# Reshaping a nanobody against an anti-sigma factor antagonist

The starting design is a 112-residue nanobody modelled against a mostly helical patch of an anti-sigma factor antagonist from Pseudomonadota.

Target sequence, possibly one domain of the protein: MMQVDVRDDAGIVLIEPTGDIDGKTAPDFQDQVLVRVQPGARIVLNLARVPFMSSAGLRSMLLIYREAKSRGAKVVLAQVNKDIRGSMSATGFLSFFVVCDSVQDGMREAGG

Starting nanobody: EVQLVESGGGLVQAGGSLRLSCVASGIKDSDFLMAWYRQPPGNERDWVATILFDLTSYADSVKGRFTVSRDNAKNTLYLQMNSLEPEDTATYYCWDLFYDIWGQGTLVTVSS

Predicted structure:
Amino acid sequence: MMQVDVRDDAGIVLIEPTGDIDGKTAPDFQDQVLVRVQPGARIVLNLARVPFMSSAGLRSMLLIYREAKSRGAKVVLAQVNKDIRGSMSATGFLSFFVVCDSVQDGMREAGG
Amino acid sequence: EVQLVESGGGLVQAGGSLRLSCVASGIKDSDFLMAWYRQPPGNERDWVATILFDLTSYADSVKGRFTVSRDNAKNTLYLQMNSLEPEDTATYYCWDLFYDIWGQGTLVTVSS
């Protein structure tokens, strides 16, 4: 089971997974995020403690993106490391997400 | 069995056009993220274009000249390449994120 910390901060749901998101952990990560994707939800997904994301993790991100779009929810990514950014860029996936360098910027973006 | 098969490559003069096809078999869900990559001779495989649902994105080097599209009824991904340049010479591959599979590639040679 993957550790995912969740808290509400000024009407924004901050979700902070810890550890690699790969074939073993991606389903649990996905389920824990999706339960927060409510109509109109404002979510910051802070990846500061995620060193690695495999193609399985990217698939989970795809499904999260689809659900968020369907429900009018907003999911902002924060603190995505260089390797994960590279993987997202190499697949053209990066352009579909709002990505911020800090949680503070992510909170501001999700609130707007 | 899930397979991707590219076709449509060939020799073309600079300024010309080609349309590549990637037929996907064994795939049930049309909402996949699919992409085109290319590998120039002696170089690494580079991202070209991505389609996700009705959204598209392109590498800067091909923006405005290449168009990615998909026919879900035929499970076929297309890449329309216009205003081709010698620098577009490469083996072109299609990729499906959900199954993490690649096609065998189709060679495009652009002569001056």
């Amino acid at each position: 089971m993957m550790q995912v910390d969740v808290r509400d901060d000024a009407g924004i749901v901050l979700i902070e997974p810890t550890g690699d998101i790969d074939g073993k952990t991606a389903p649990d990560f996905q389920d824990q995020v999706l339960v927060r994707v409510q109509p109109g939800a404002r979510i910051v997904l802070n990846l500061a403690r995620v060193p690695f994301m495999s193609s399985a993790g990217l698939r989970s991100m795809l499904l999260i993106y689809r659900e968020a779009k369907s429900r009018g929810a907003k999911v902002v990514l924060a603190q995505v490391n260089k390797d994960i950014r590279g993987s997202m860029s190499a697949t053209g996936f990066l352009s579909f997400f709002v990505v911020c360098d800090s949680v503070q910027d992510g909170m501001r973006e999700a609130g707007g | 069995e899930v397979q991707l098969v590219e076709s449509g490559g060939g020799l073309v003069q600079a300024g010309g056009s080609l349309r590549l096809s990637c037929v996907a078999s064994g795939i049930k869900d049309s909402d996949f993220l699919m992409a085109w990559y290319r590998q120039p001779p002696g170089n690494e495989r580079d991202w070209v274009a991505t389609i996700l649902f009705d959204l598209t994105s392109y590498a800067d080097s091909v923006k405005g000249r290449f168009t990615v599209s998909r026919d879900n009824a035929k499970n076929t991904l297309y890449l329309q390449m216009n205003s081709l340049e010698p620098e577009d010479t490469a083996t072109y591959y299609c990729w499906d994120l959900f199954y993490d599979i690649w096609g065998q590639g189709t060679l495009v040679t652009v002569s001056s």

All structures and outcomes here are computed predictions, not laboratory measurements. Numbering runs sequentially along each chain and follows no antibody scheme.

The binder's L33, L52, F53 and L55 cover a largely hydrophobic surface formed by the target's L62, Y65, F93 and F96. Binder Y37, W47 and T50 meet the target's A90 to G92 stretch, while CDR3 lies near target R59. In CDR1, D31 forms a salt bridge with target R66.

Each design is made from the parent sequence, meaning the best design so far, and compared with it. Swaps always name binder residues.

## L55D + F98M

L55 in CDR2 rests on target Y65 and F96. F98 in CDR3 lies against target R59, with a backbone hydrogen bond to it. What would you expect from these swaps?

Result: Expect stronger binding, probably, and both swaps carry forward. D55 keeps the contact with target F96, hydrogen-bonds to Y65 and forms a salt bridge with K69, while M98 touches target R59 and L62. Aspartate seems to suit this polar edge, though either swap could supply the gain.

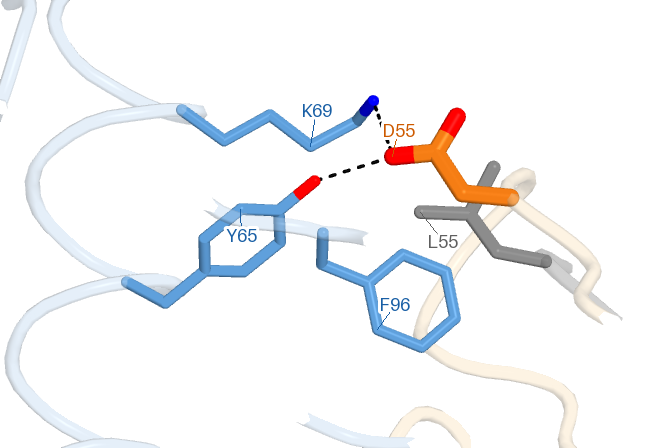
L55D beside target Y65, K69 and F96, with the old side chain gray, the new one orange and target residues blue. Throughout, dashed lines are the polar contacts of just the one model drawn; the text counts only contacts that most of the models share.

## L52R + F53Q

In CDR2, L52 nestles among target L62, Y65, F93 and F96, and F53 leans on target Y65 and R66. How do these swaps alter the interaction?

Result: The predicted interaction is greatly diminished, so the parent sequence stays. No reliable pose emerges. Plausibly, arginine's charge fits poorly in a hydrophobic hollow bordered by positive residues.

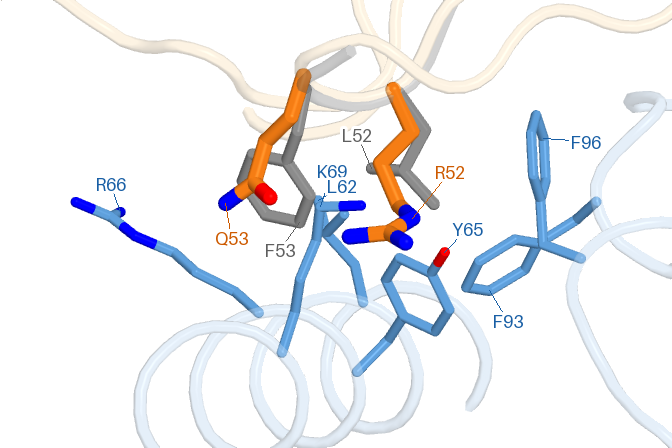
L52R + F53Q laid onto the parent's pose, with target L62, Y65, R66, K69, F93 and F96.

## F53H + D55G + S57E

F53 touches target Y65 and R66, and D55 engages target Y65, K69 and F96. Nearby, S57 hydrogen-bonds to target S95 and touches F96. Do these swaps weaken the interaction?

Result: Yes, it is predicted to weaken, and they are dropped. The pose is uncertain, although glycine necessarily gives up aspartate's side-chain bonds.

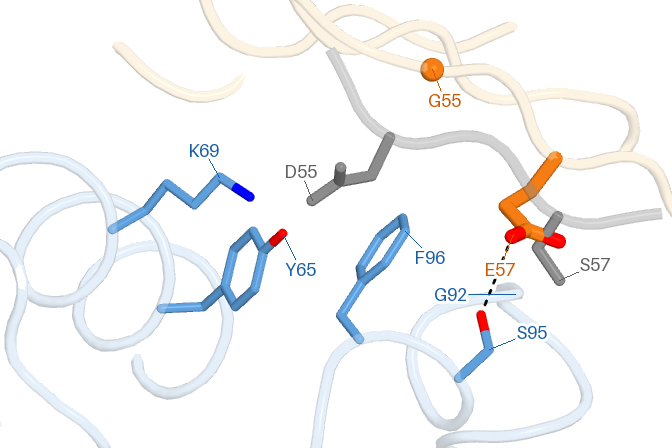
S57E and D55G with target Y65, K69, G92, S95 and F96.

## F53Y + D55M + D100Y

F53 and D55 both contact target Y65, while D100 in CDR3 only grazes target S55 and R59. Is this design likely to gain or lose affinity?

Result: It is predicted to lose affinity and is set aside. Y53 contacts target R66 and K69, Y100 settles against target S55 and R59, and M55 touches target Y65 and F96. The added packing may not repay the loss of D55's hydrogen bond and salt bridge.

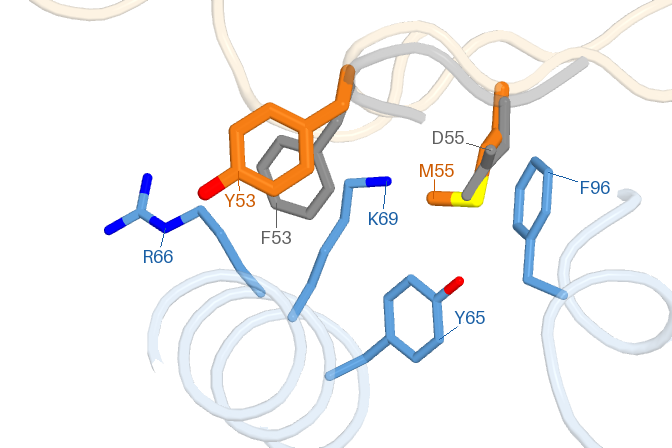
D55M and F53Y with target Y65, R66, K69 and F96.

## D55P

D55 bonds to target Y65 and K69 and rests on F96. True or false: proline here changes binding very little?

Result: False; predicted binding deteriorates, and D55 stays. The binder cannot be placed reliably. Proline lacks aspartate's polar group and restricts the backbone, and either could matter.

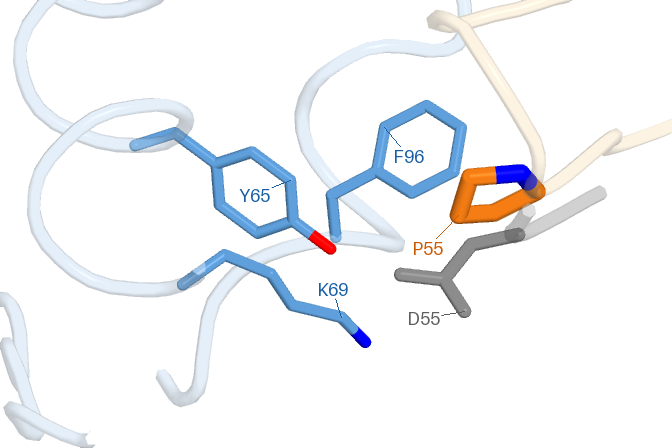
D55P with target Y65, K69 and F96.

## D55Y + L97V

D55 holds the same contacts, and L97 in CDR3 lies across target L58, R59 and L62. What would you expect from swapping both?

Result: Expect weaker binding, likely, so neither is kept. With no dependable pose, the reason is a guess: tyrosine removes the charge facing target K69, and valine has less reach than leucine.

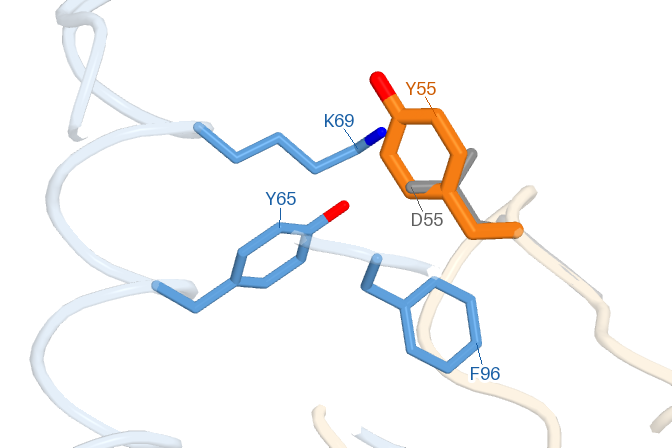
D55Y laid onto the parent's pose, with target Y65, K69 and F96.

## D29W + D55T

D29 in CDR1 has no lasting target contact, whereas D55 engages target Y65, K69 and F96. How does this pair alter the interaction?

Result: The modelled interaction is diminished, and the parent sequence stands. W29 finds no steady partner. T55 touches target F96 and hydrogen-bonds to K69, probably a poor substitute for the salt bridge and the bond to Y65. Some packing on target T91, G92 and F93 also disappears.

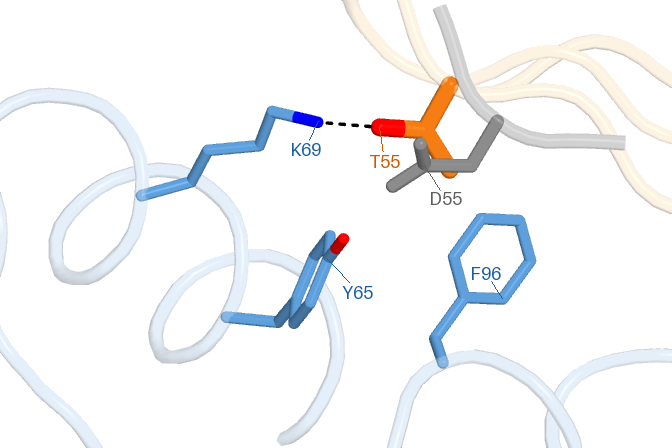
D55T with target Y65, K69 and F96.

## L52F

L52 occupies the hollow between target L62, Y65, F93 and F96. Does phenylalanine here weaken the interaction?

Result: No, the predicted interaction tightens, and L52F carries forward. F52 touches target L62, Y65, R66 and F96. Binder M34, T50 and W95 now reach target F93, while binder L33 loses its packing. The larger ring may fill this surface better, though its neighbours rearrange too.

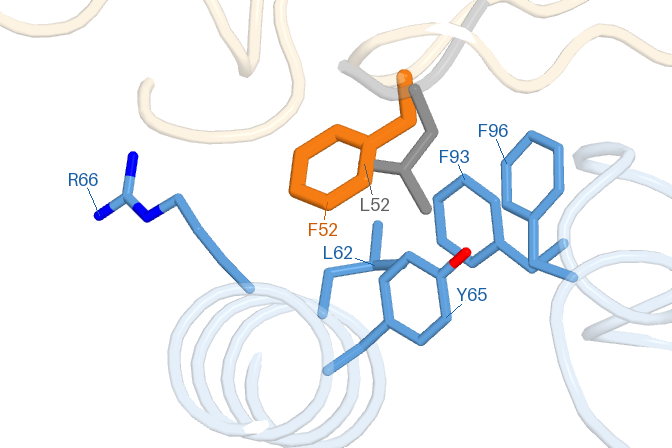
L52F with target L62, Y65, R66, F93 and F96.

## S30E + D31L

In CDR1, S30 has no steady partner, and D31 forms a salt bridge with target R66. Is affinity likely to rise or fall?

Result: It is predicted to rise, and both swaps are kept. Neither new residue holds a target contact, so direct contacts do not explain the gain. The effect may be indirect, since binder L33 returns to target L62 and F93, and binder F52 reaches target F93.

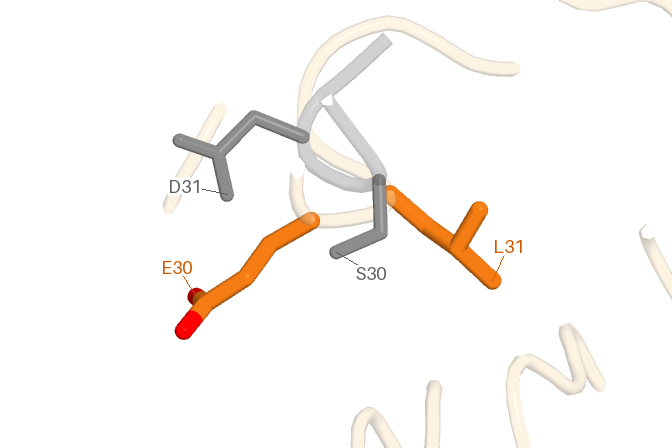
D31L and S30E, with the old binder laid onto the new pose and no target residue close enough to draw.

## F53A + D55Y

F53 now lies against target L63 and R66, and D55 touches only target F96. True or false: these swaps change binding very little?

Result: False; computed binding deteriorates sharply, and both are discarded. Y55 rests on target Y65 and F96, but A53 makes no lasting contact, and binder T50, F52 and L97 each lose some packing. Removing the large side chain at 53 may contribute, as may losing the charge at 55.

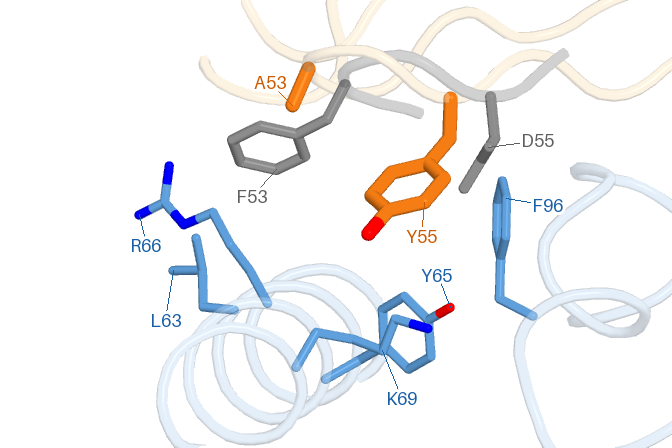
D55Y and F53A with target L63, Y65, R66, K69 and F96.

## F32S

F32 in CDR1 has no steady target contact in the parent sequence. What would you expect from serine here?

Result: Expect much weaker binding, so the parent sequence is unchanged. S32 has no steady contact either, but binder F52, F53 and L97 lose their contacts with target F93, L63 and S55, respectively. The ring at 32 may brace the neighbouring loops.

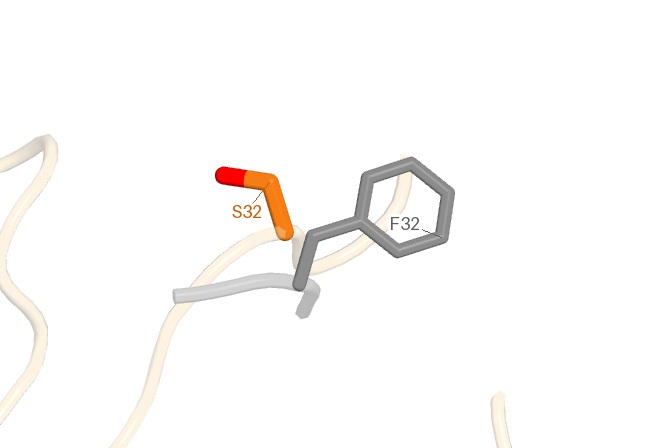
F32S, with no target residue close enough to draw.

## F32S + F52V + F53L

F32 lacks a steady partner, F52 touches target L62, R66, F93 and F96, and F53 touches target L63 and R66. How does replacing all three rings alter the interaction?

Result: The predicted interaction is enhanced, and all three swaps carry forward. V52 fits among target L62, Y65, F93 and F96, L53 lies along target R66 and K69, and S32 brushes target L62 and R66. Target R66 also gains a salt bridge with binder D29 and packing from binder L31.

F32S was costly alone, so the CDR2 pair more than offsets it. Perhaps smaller side chains let the two loops settle together without a ring at 32.

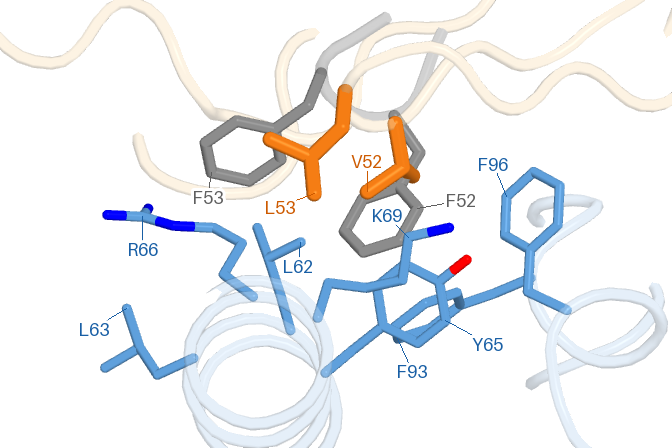
F52V and F53L with target L62, L63, Y65, R66, K69, F93 and F96.

## L33Q + T50I

L33 in CDR1 covers target L62 and F93. T50 in CDR2 hydrogen-bonds to the backbone of target T91 and touches G92 and F96. Do these swaps weaken the interaction?

Result: Yes, it is predicted to weaken greatly, and neither is kept. Q33 turns to hydrogen-bond with target R66, while I50 touches target G92, F93 and F96 but lacks threonine's hydroxyl. Binder Y37 also loses its bond to target A90. The likely costs are poorer hydrophobic cover and lost bonds to the target's backbone.

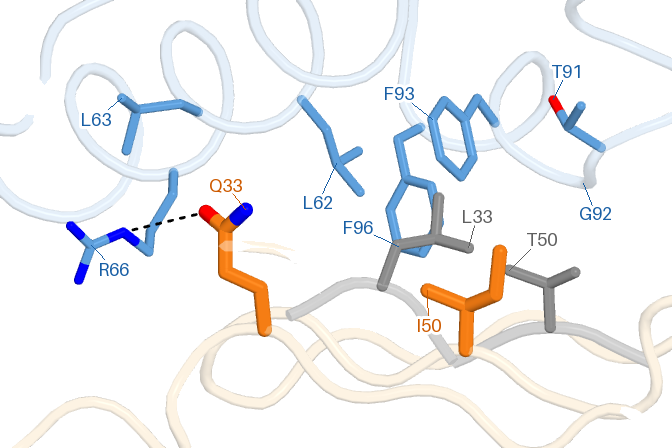
T50I and L33Q with target L62, L63, R66, T91, G92, F93 and F96.

## D55P alongside V52 and L53

In this parent sequence, D55 again bonds to target Y65 and K69 and touches F96. Is proline likely to gain or lose affinity here?

Result: A large loss is predicted, and D55 remains. P55 touches target K69 and F96 without any polar bond, and binder D29 and L31 let go of target R66. Proline fares badly in both settings, suggesting that aspartate's bonds, its backbone freedom or both matter.

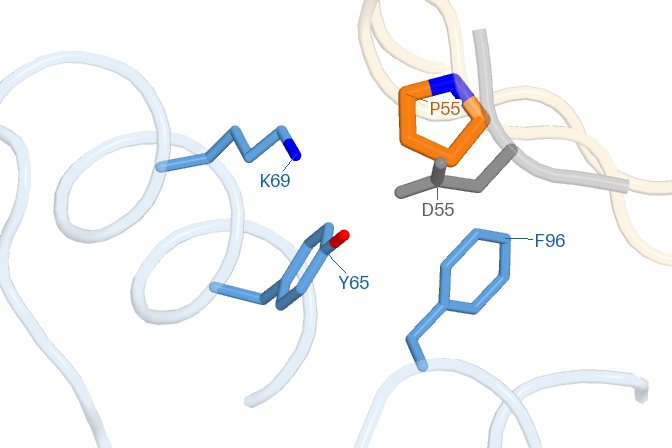
D55P with target Y65, K69 and F96.

## V52I + L53I + S57I

V52 sits among target L62, Y65, F93 and F96, and L53 against target R66 and K69. S57 hydrogen-bonds to the backbone of target G92 and touches F96. True or false: three isoleucines change binding very little?

Result: False; modelled binding deteriorates severely, and the swaps are dropped. The pose shifts. I52 contacts target Y65, R66 and F96 but leaves L62 and F93, and I53 adds target S70. I57 touches target S95 and F96 without the backbone bond. Several branched side chains so close together may crowd CDR2 out of position.

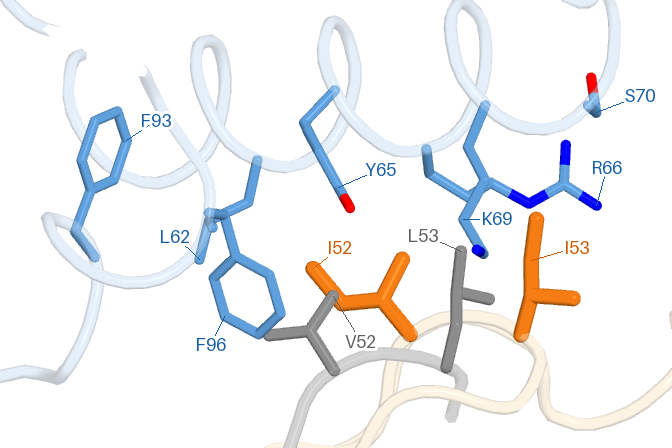
V52I and L53I with target L62, Y65, R66, K69, S70, F93 and F96.

## D29L

D29 in CDR1 now forms a salt bridge with target R66. What would you expect from leucine here?

Result: Expect stronger binding, probably, and D29L is kept. L29 makes no lasting target contact, but binder L31 gains a backbone hydrogen bond to target R66, while binder V52 loses touch with target F93. Releasing the salt bridge may let the arginine sit better against the loop.

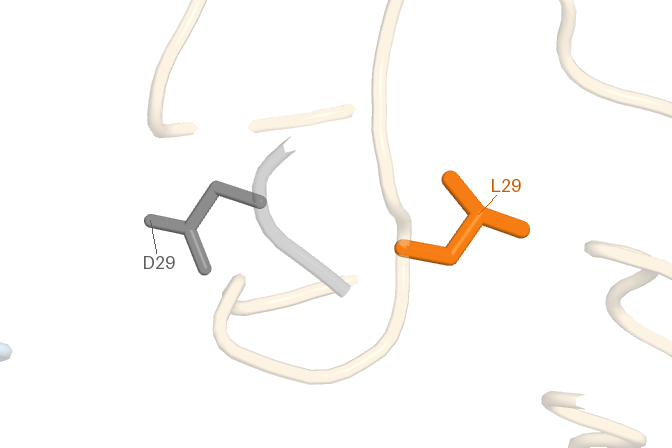
D29L, with the old binder laid onto the new pose and no target residue close enough to draw.

## L31I + T56I

L31 lies against target R66 and shares a backbone hydrogen bond with it. T56 in CDR2 just grazes target F96. How do these swaps alter the interaction?

Result: The computed interaction is diminished, so the parent sequence stands. I31 keeps the backbone bond but loses the packing, and I56 still only skims target F96. Binder S57 trades its bond to target G92 for one to S95. Leucine's shape may suit the arginine better, though neither swap is tested alone.

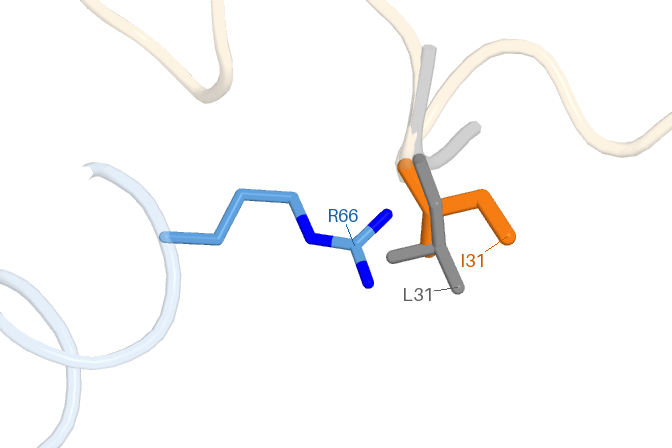
L31I with target R66.

## The final design

The best design overall is the one made with D29L: EVQLVESGGGLVQAGGSLRLSCVASGIKLELSLMAWYRQPPGNERDWVATIVLDDTSYADSVKGRFTVSRDNAKNTLYLQMNSLEPEDTATYYCWDLMYDIWGQGTLVTVSS

Relative to the start, it carries D29L + S30E + D31L + F32S + L52V + F53L + L55D + F98M. It is predicted to bind far better, and its interface is modelled with confidence.

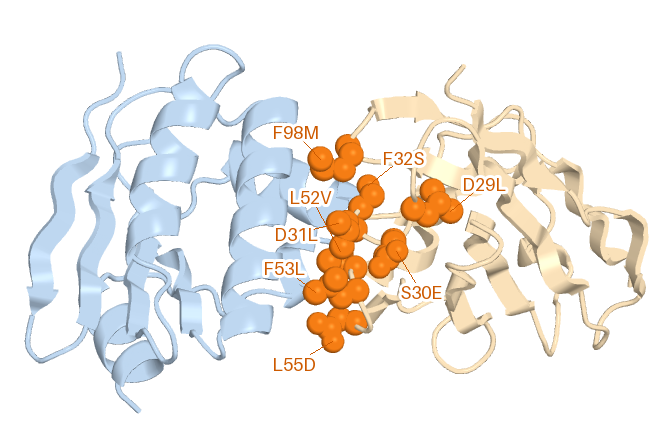
The final complex, with the target pale blue, the binder pale orange and side chains that differ from the start as orange spheres.

## What does this target want from a binder?

The predictions favor hydrophobic cover over target L62, Y65, F93 and F96, supplied by binder L33 and V52. Binder L97 and M98 extend that cover toward target R59. The preferred size at binder position 52 appears to depend on positions 32 and 53, so these are best varied together.

At the rim, they favor aspartate at binder position 55, facing target Y65 and K69, and leucines at 31 and 53 along target R66. A salt bridge to that arginine appears dispensable. Hydroxyl-bearing binder residues Y37, T50 and S57 bond to the target backbone from A90 to G92, with binder W47 and W95 packed alongside.

The predictions argue against replacing binder D55, notably with proline, and against shrinking F32 while 52 and 53 remain aromatic. More tentatively, because these swaps came in combinations, they disfavor a charge at 52, a polar residue at 33, alanine at 53 and isoleucine in place of the hydrogen-bonding side chains at 50 and 57.